# Nanobody substitutions against a Rho-binding antiterminator

The target was the Rho-binding antiterminator from Rhodonellum.

Target sequence: MTHSMKGKRKYIPINCGYYDRLEAWATTKKTCAITYKNGDSTELVSTKILDLKLLDGIEYLFGENGFLLRLDDLVSIDGIPLEMGNCTF

Starting nanobody, numbered sequentially: QVQLVESGGGSVQAGGSLRLSCAASGYTDDIKVFGWFRQAPGKEREGVAALVTSDGNTYYADSVKGRFTVSLDNAKNTVYLQMNSLKPEDTALYYCAAVDEDDETSSSGNEYDYWGQGTQVTVSA

Backbone model:
């Protein structure tokens, strides 16, 4: 991130219990109905969760067909709203 | 900004191979993920492969698993897509894309901020 002149959007980690739900859905290869923020709009995708990755302090969801999302852009999965909040480091 | 330029497209018979290249230039130190996408006429653009720059992990669409391999040459800032056992169904315009978390204007539903102009791959029966 050094040398960037652009403003950065701060990443706020999601609730660890919610993250555990994501891991369970990824492990069981469940096709999920994911709603997420896209700029000022909310979008919907149906996808399996292929992997979850922490890249330079930012948590990402990798889905099918090139779907890639920061976890703090989630709104809900299968109608279960995103939970924010700290977990133990 | 980041610029992406694809090359290596062309025509090949079914069963053949091609290697696509995507040269990245500009502020490339912040690129976290490279992706390859394709779009056939009359179809929606679909993701084909992705590579995470920090650990080299790769992800593939089911339709290309075992036939396509994505790789990165860090020294040249160039990502490759090796396409083997090509089928007519692989005919499409292939795009390179990249994720840069310093860009607050992320695109819809995927975090790919930068896109190349595309390179055509045509596979004849």
């Amino acid at each position: 991130m050094t040398h960037s002149m652009k403003g950065k959007r701060k990443y706020i980690p999601i609730n660890c219990g919610y993250y555990d739900r994501l891991e369970a859905w990824a492990t069981t290869k469940k096709t999920c109905a994911i709603t997420y923020k896209n700029g000022d709009s909310t979008e919907l995708v149906s996808t399996k969760i292929l992997d979850l990755k922490l890249l330079d302090g930012i948590e990402y969801l990798f889905g099918e067909n090139g779907f890639l999302l920061r976890l703090d852009d989630l709104v809900s999965i299968d109608g279960i709203p995103l939970e924010m909040g700290n977990c133990t480091f | 900004q980041v610029q992406l330029v694809e090359s290596g497209g062309g025509s090949v018979q079914a069963g053949g191979s091609l290697r696509l290249s995507c040269a990245a230039s500009g502020y490339t130190d912040d690129i976290k993920v490279f992706g390859w996408f394709r779009q056939a006429p009359g179809k929606e653009r679909e993701g084909v492969a992705a590579l995470v720059t920090s650990d080299g992990n790769t992800y593939y669409a089911d339709s290309v698993k075992g036939r396509f391999t994505v790789s990165l040459d860090n020294a040249k800032n160039t990502v490759y897509l090796q396409m083997n056992s090509l089928k007519p169904e692989d005919t499409a315009l292939y795009y390179c894309a990249a994720v840069d978390e310093d860009d607050e204007t992320s695109s819809s539903g995927n975090e790919y901020d930068y896109w190349g102009q595309g390179t055509q791959v045509t596979v004849s029966a």

All structures and binding outcomes here are predictions, with no experimental measurements behind them.

## G to L at position 109, E to L at position 111

These substitutions in the binder's CDR3 probably made no difference to predicted binding, so the starting design remained the parent. E111 had rested against target L68, L69 and R70, near the similarly charged D73. Leucine kept that packing, removed the charge and reached target Y60, while L109, like the glycine, only grazed the surface. Meanwhile, binder E104 lost touch with target G7.

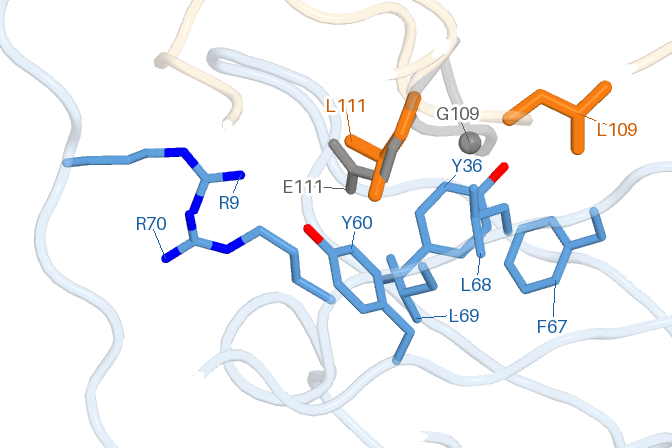
Positions 109 and 111 changed to L near target Y60, L68 and R70, with old side chains gray, new ones orange and target residues blue. These views use one predicted model apiece and draw its polar contacts as dashes; the text goes by what most predictions agree on, which may be fewer bonds.

## D to F at position 102, S to D at position 107

Introduced into the parent, this CDR3 pair produced no net change in predicted binding and was not kept. Phenylalanine gave up D102's salt bridge to target K8, and position 107 still only brushed N38. Binder E101 traded its hydrogen bond with target Y60 for packing on K8. Apparently the salt bridge was either dispensable or compensated for.

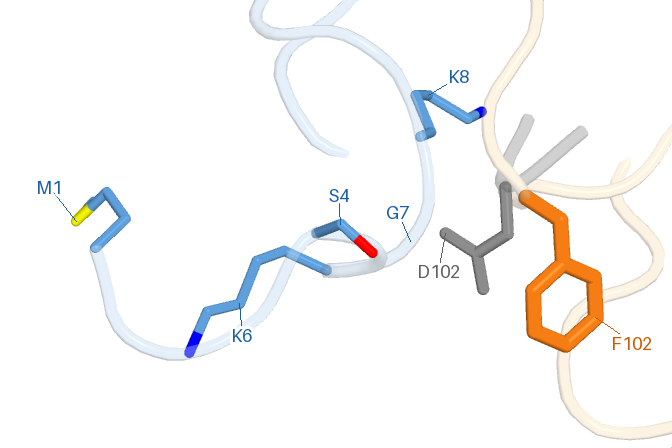
D to F at position 102, near target K6, G7 and K8.

## Y to R at position 59, G to E at position 109, Y to Q at position 114

For this design, the model expected binding to fall, and it found no reliable complex. Y59 in CDR2 had hydrogen-bonded to target D51 and packed against F62, whereas G109 and Y114 had made little or no contact. Losing the aromatic ring was a plausible cause, though not an isolated one.

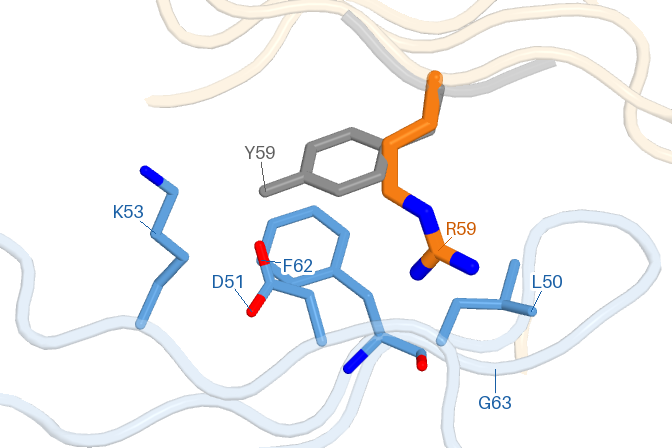
Y to R at position 59, overlaid on the parent's pose near target D51, K53 and F62.

## D to L at position 30, K to R at position 32, E to K at position 111

This combination was predicted to leave binding about the same and was set aside. In CDR1, position 30 stayed clear of the target, and arginine preserved K32's salt bridge to target D56. K111 lost the glutamate's packing without settling against the acidic D73, suggesting that an opposite charge nearby was not enough to form a pair.

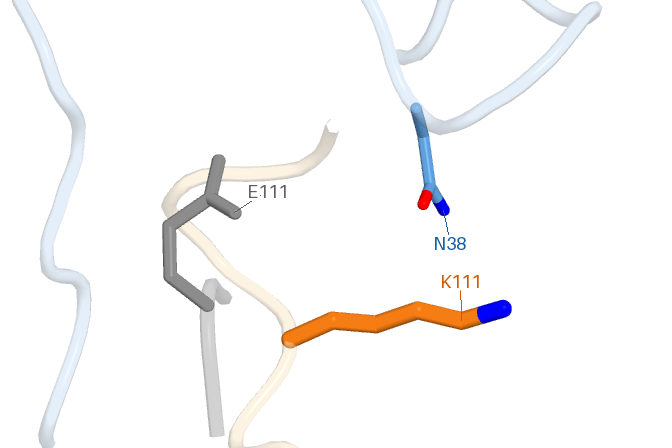
E to K at position 111 with target N38, the old binder overlaid on the new pose.

## V to Y at position 33, Y to N at position 59

In the parent, these substitutions produced a predicted loss in binding, with no convincing pose. Binder V33 and Y59 had both packed against target F62. Tyrosine may have crowded one site, while asparagine may have been too small and polar to cover the ring from the other.

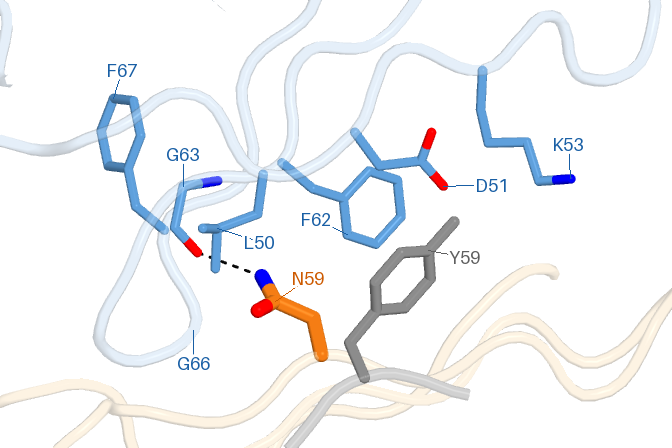
Y to N at position 59, near target D51, K53 and F62.

## S to R at position 107, G to I at position 109, Y to K at position 112

The model expected binding to fall here and could not place the binder confidently. Y112 had lain against target L68, a hydrophobic partner poorly suited to lysine. Enlarging the two small CDR3 residues, which had only skimmed the target, could also have contributed.

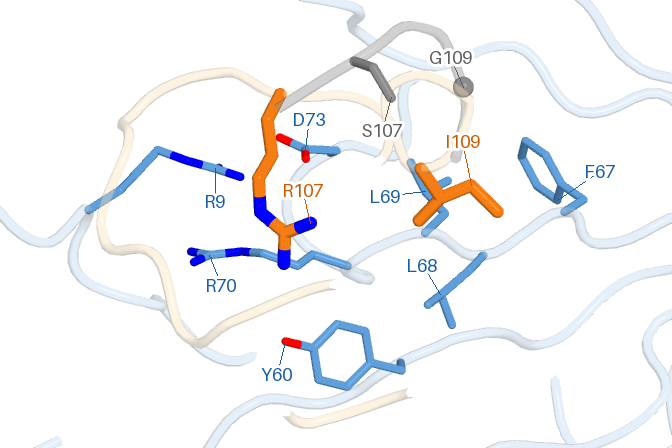
S to R at position 107 and G to I at position 109, overlaid on the parent's pose near target F67, L68 and R70.

## D to S at position 100, E to S at position 101, S to G at position 108

These CDR3 substitutions were predicted to improve binding, and the design became the parent. They removed D100's salt bridge to target K6, E101's hydrogen bond to Y60 and S108's backbone bond to N38. In exchange, binder G109 bonded backbone to backbone with target K37, and N110 bonded to the backbone of G66. Binder K32 swapped its D56 salt bridge for a hydrogen bond to Y60. Smaller side chains may have let the loop settle better.

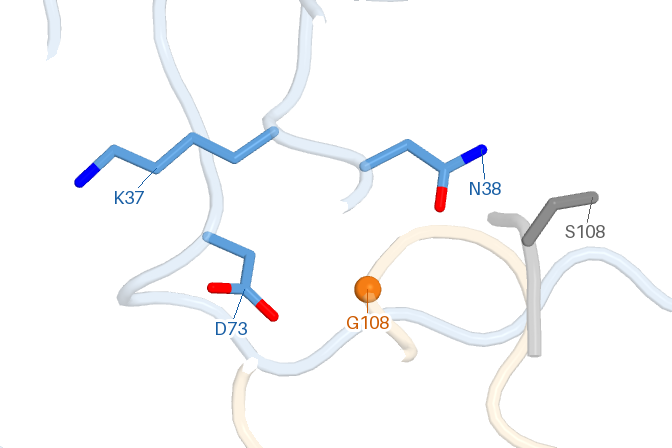
S to G at position 108 near target K37, N38 and D73, the old binder overlaid on the new pose.

## Y to K at position 59, E to P at position 104

Added to the new parent, this pair produced a large predicted loss in binding and no dependable pose. Y59's contacts with target D51 and F62 were again at stake, and lysine could offer a charge but no ring. Proline may also have distorted CDR3 where E104 had leaned on target K6.

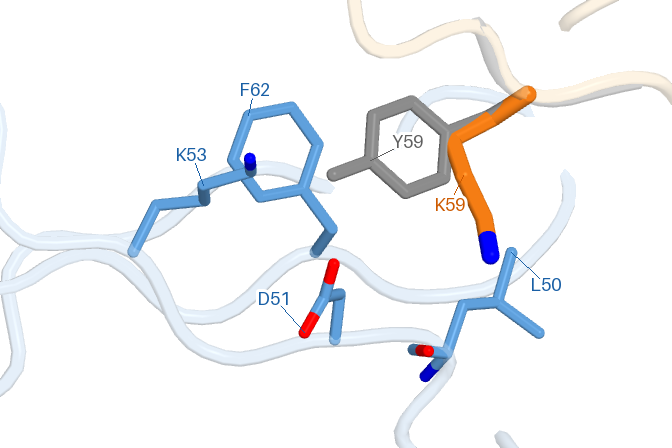
Y to K at position 59, overlaid on the parent's pose near target D51 and F62.

## G to V at position 109, N to K at position 110

For these substitutions, the model expected binding to fall sharply, and the pose became uncertain. Both original residues had hydrogen-bonded to the target's backbone, at K37 and G66. Branched valine restricts the chain and lysine cannot mimic asparagine's short amide, so either might have upset that fit.

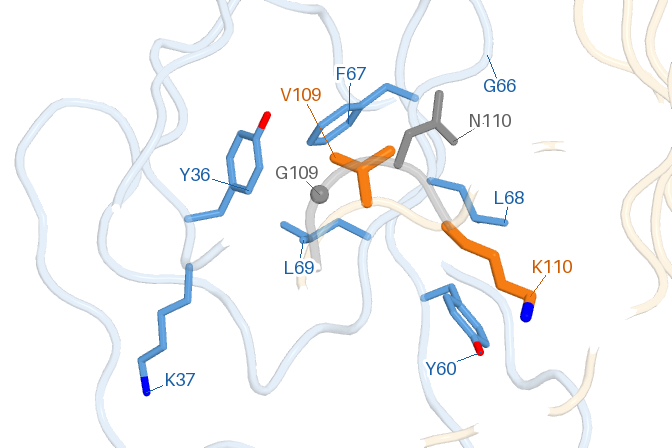
G to V at position 109 and N to K at position 110, near target K37, G66 and L68.

## V to K at position 52, Y to F at position 114

This pair was predicted to impair binding severely, leaving no credible complex. Y114 had no lasting target contact, but V52 in CDR2 had packed against target L55 and F62. Putting a charge against that hydrophobic patch seemed the likelier problem.

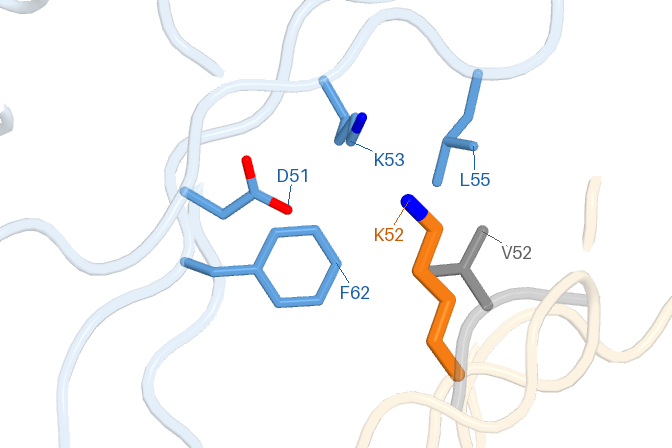
V to K at position 52, near target K53, L55 and F62.

## D to L at position 55, G to S at position 109

Introduced into the parent, these substitutions produced a loss in predicted binding. Leucine could not replace binder D55's salt bridge to target K53. S109 packed on target Y36, but the bonds from binder positions 109 and 110 to the target's backbone disappeared. Either set of losses could have mattered.

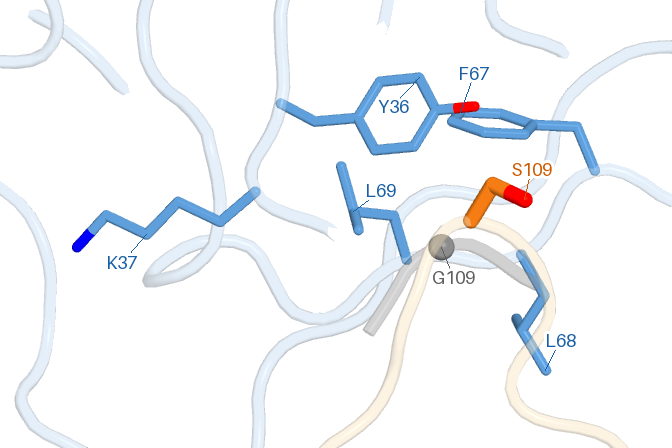
G to S at position 109, near target Y36, K37 and F67.

## S to W at position 54, G to L at position 109

The model expected a steep fall in binding and gave no trustworthy pose. S54 in CDR2 had only grazed target L55, and tryptophan may have been too bulky there. L109 had been tolerated earlier, but that was before G109 formed its backbone bond with target K37, so neither substitution could be singled out.

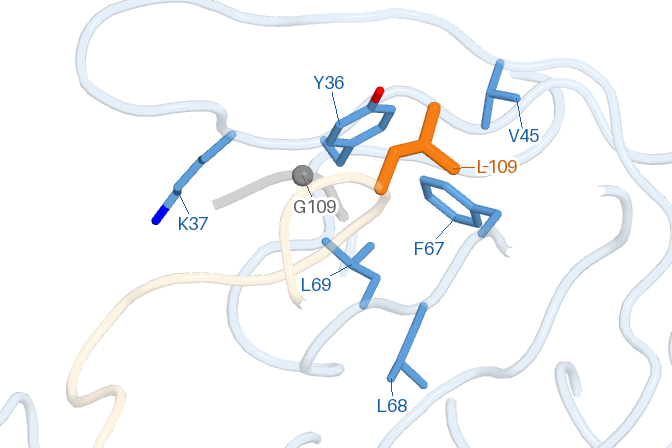
G to L at position 109, overlaid on the parent's pose near target Y36, K37 and F67.

## D to N at position 30, K to D at position 32

These CDR1 substitutions were predicted to improve binding and were carried forward. N30 stayed off the target. D32 gave up the lysine's hydrogen bond to target Y60 and packed on L55, despite the similarly charged D56 nearby, so local chemistry did not readily explain the gain.

A shift in CDR3 may have helped. Binder S100 gained a backbone hydrogen bond to target K8, D113 formed a salt bridge with K8, and S101 packed on D56, while the bonds to K37 and G66 were lost.

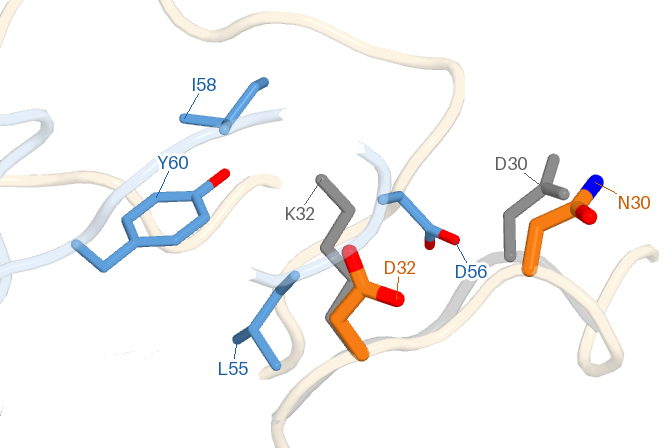
D to N at position 30 and K to D at position 32, with target L55, D56 and Y60.

## N to T at position 57, V to L at position 99

In the parent, this pair produced a predicted gain in binding, making it the next parent. T57 in CDR2 packed on target K53, as asparagine had. In CDR3, V99 had scarcely reached target Y60 and L68, whereas the longer leucine packed against both. Filling that hydrophobic gap was the likelier benefit, although it was not tested alone.

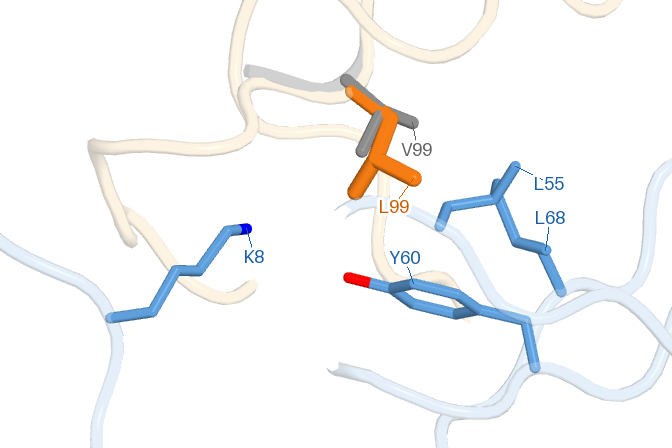
V to L at position 99, near target K8, Y60 and L68.

## D to N at position 55, G to T at position 108

For this design, the model expected binding to fall. Neutral asparagine lost the salt bridge to target K53, and binder T57 lost its packing there too. T108 merely brushed target N38, as glycine had. Alongside the earlier leucine at 55, this suggested that the negative charge mattered.

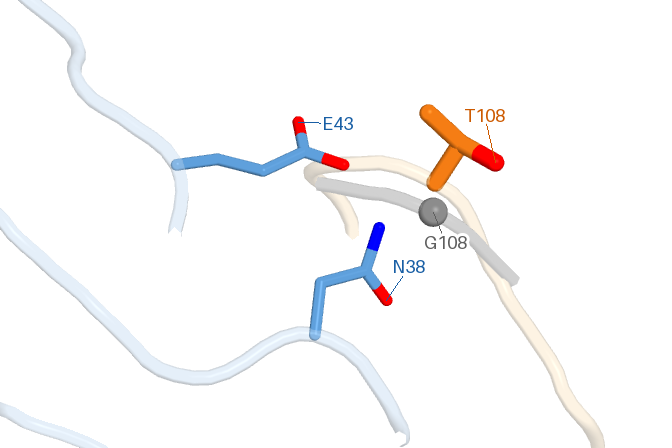
G to T at position 108, near target N38 and E43.

## S to H at position 101, E to P at position 104, D to E at position 113

These CDR3 substitutions were predicted to impair binding. H101 added a hydrogen bond to target D56, but proline erased E104's salt bridge and hydrogen bond with target R9, and E113 failed to keep the K8 salt bridge. Backbone bonds from binder D102 and D103 to target G7 and K8 also vanished. Together, these losses seemed to outweigh the new bond.

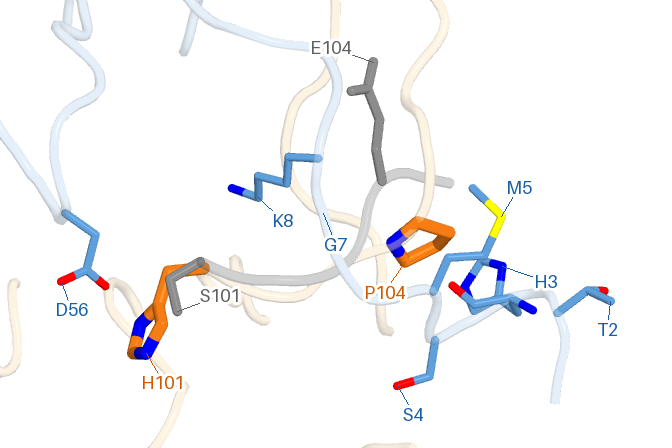
S to H at position 101 and E to P at position 104, near target G7, K8 and D56.

## The final design and what the target favored

The best design was the parent that gained T57 and L99, also carrying N30, D32, S100, S101 and G108. It had a confidently modelled interface and was predicted to bind far better than the start.

Final sequence: QVQLVESGGGSVQAGGSLRLSCAASGYTDNIDVFGWFRQAPGKEREGVAALVTSDGTTYYADSVKGRFTVSLDNAKNTVYLQMNSLKPEDTALYYCAALSSDDETSSGGNEYDYWGQGTQVTVSA

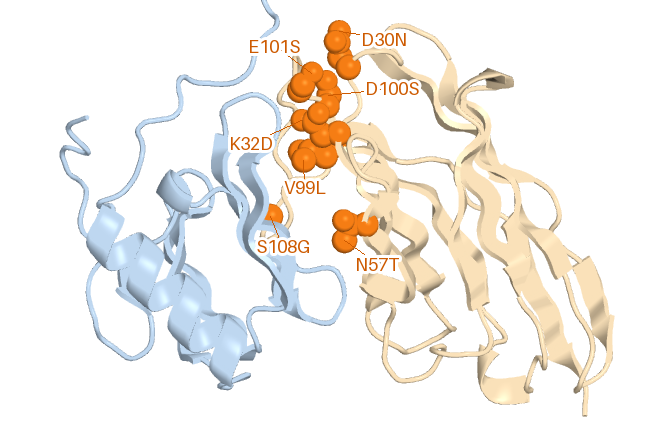
The final complex, with the target pale blue, the binder pale orange and side chains differing from the start as orange spheres.

Although substitutions always came in groups, the predictions favored hydrophobic cover for target F62 from binder V33, V52 and aromatic Y59, and for target Y60 and L68 from L99, with Y112 also on L68. They favored acidic partners for the target's basic residues: D55 for K53, E104 for R9 and D113 for K8. Small residues at 100, 101 and 108 suited a CDR3 that ended up hydrogen-bonding along target G7 to R9, while position 111 tolerated varied chemistry.

The predictions argued against replacing Y59, neutralizing D55, or introducing lysine at 52 or 112, tryptophan at 54 or proline at 104. They favored keeping glycine at 109, where no design with a replacement was predicted to improve on its parent.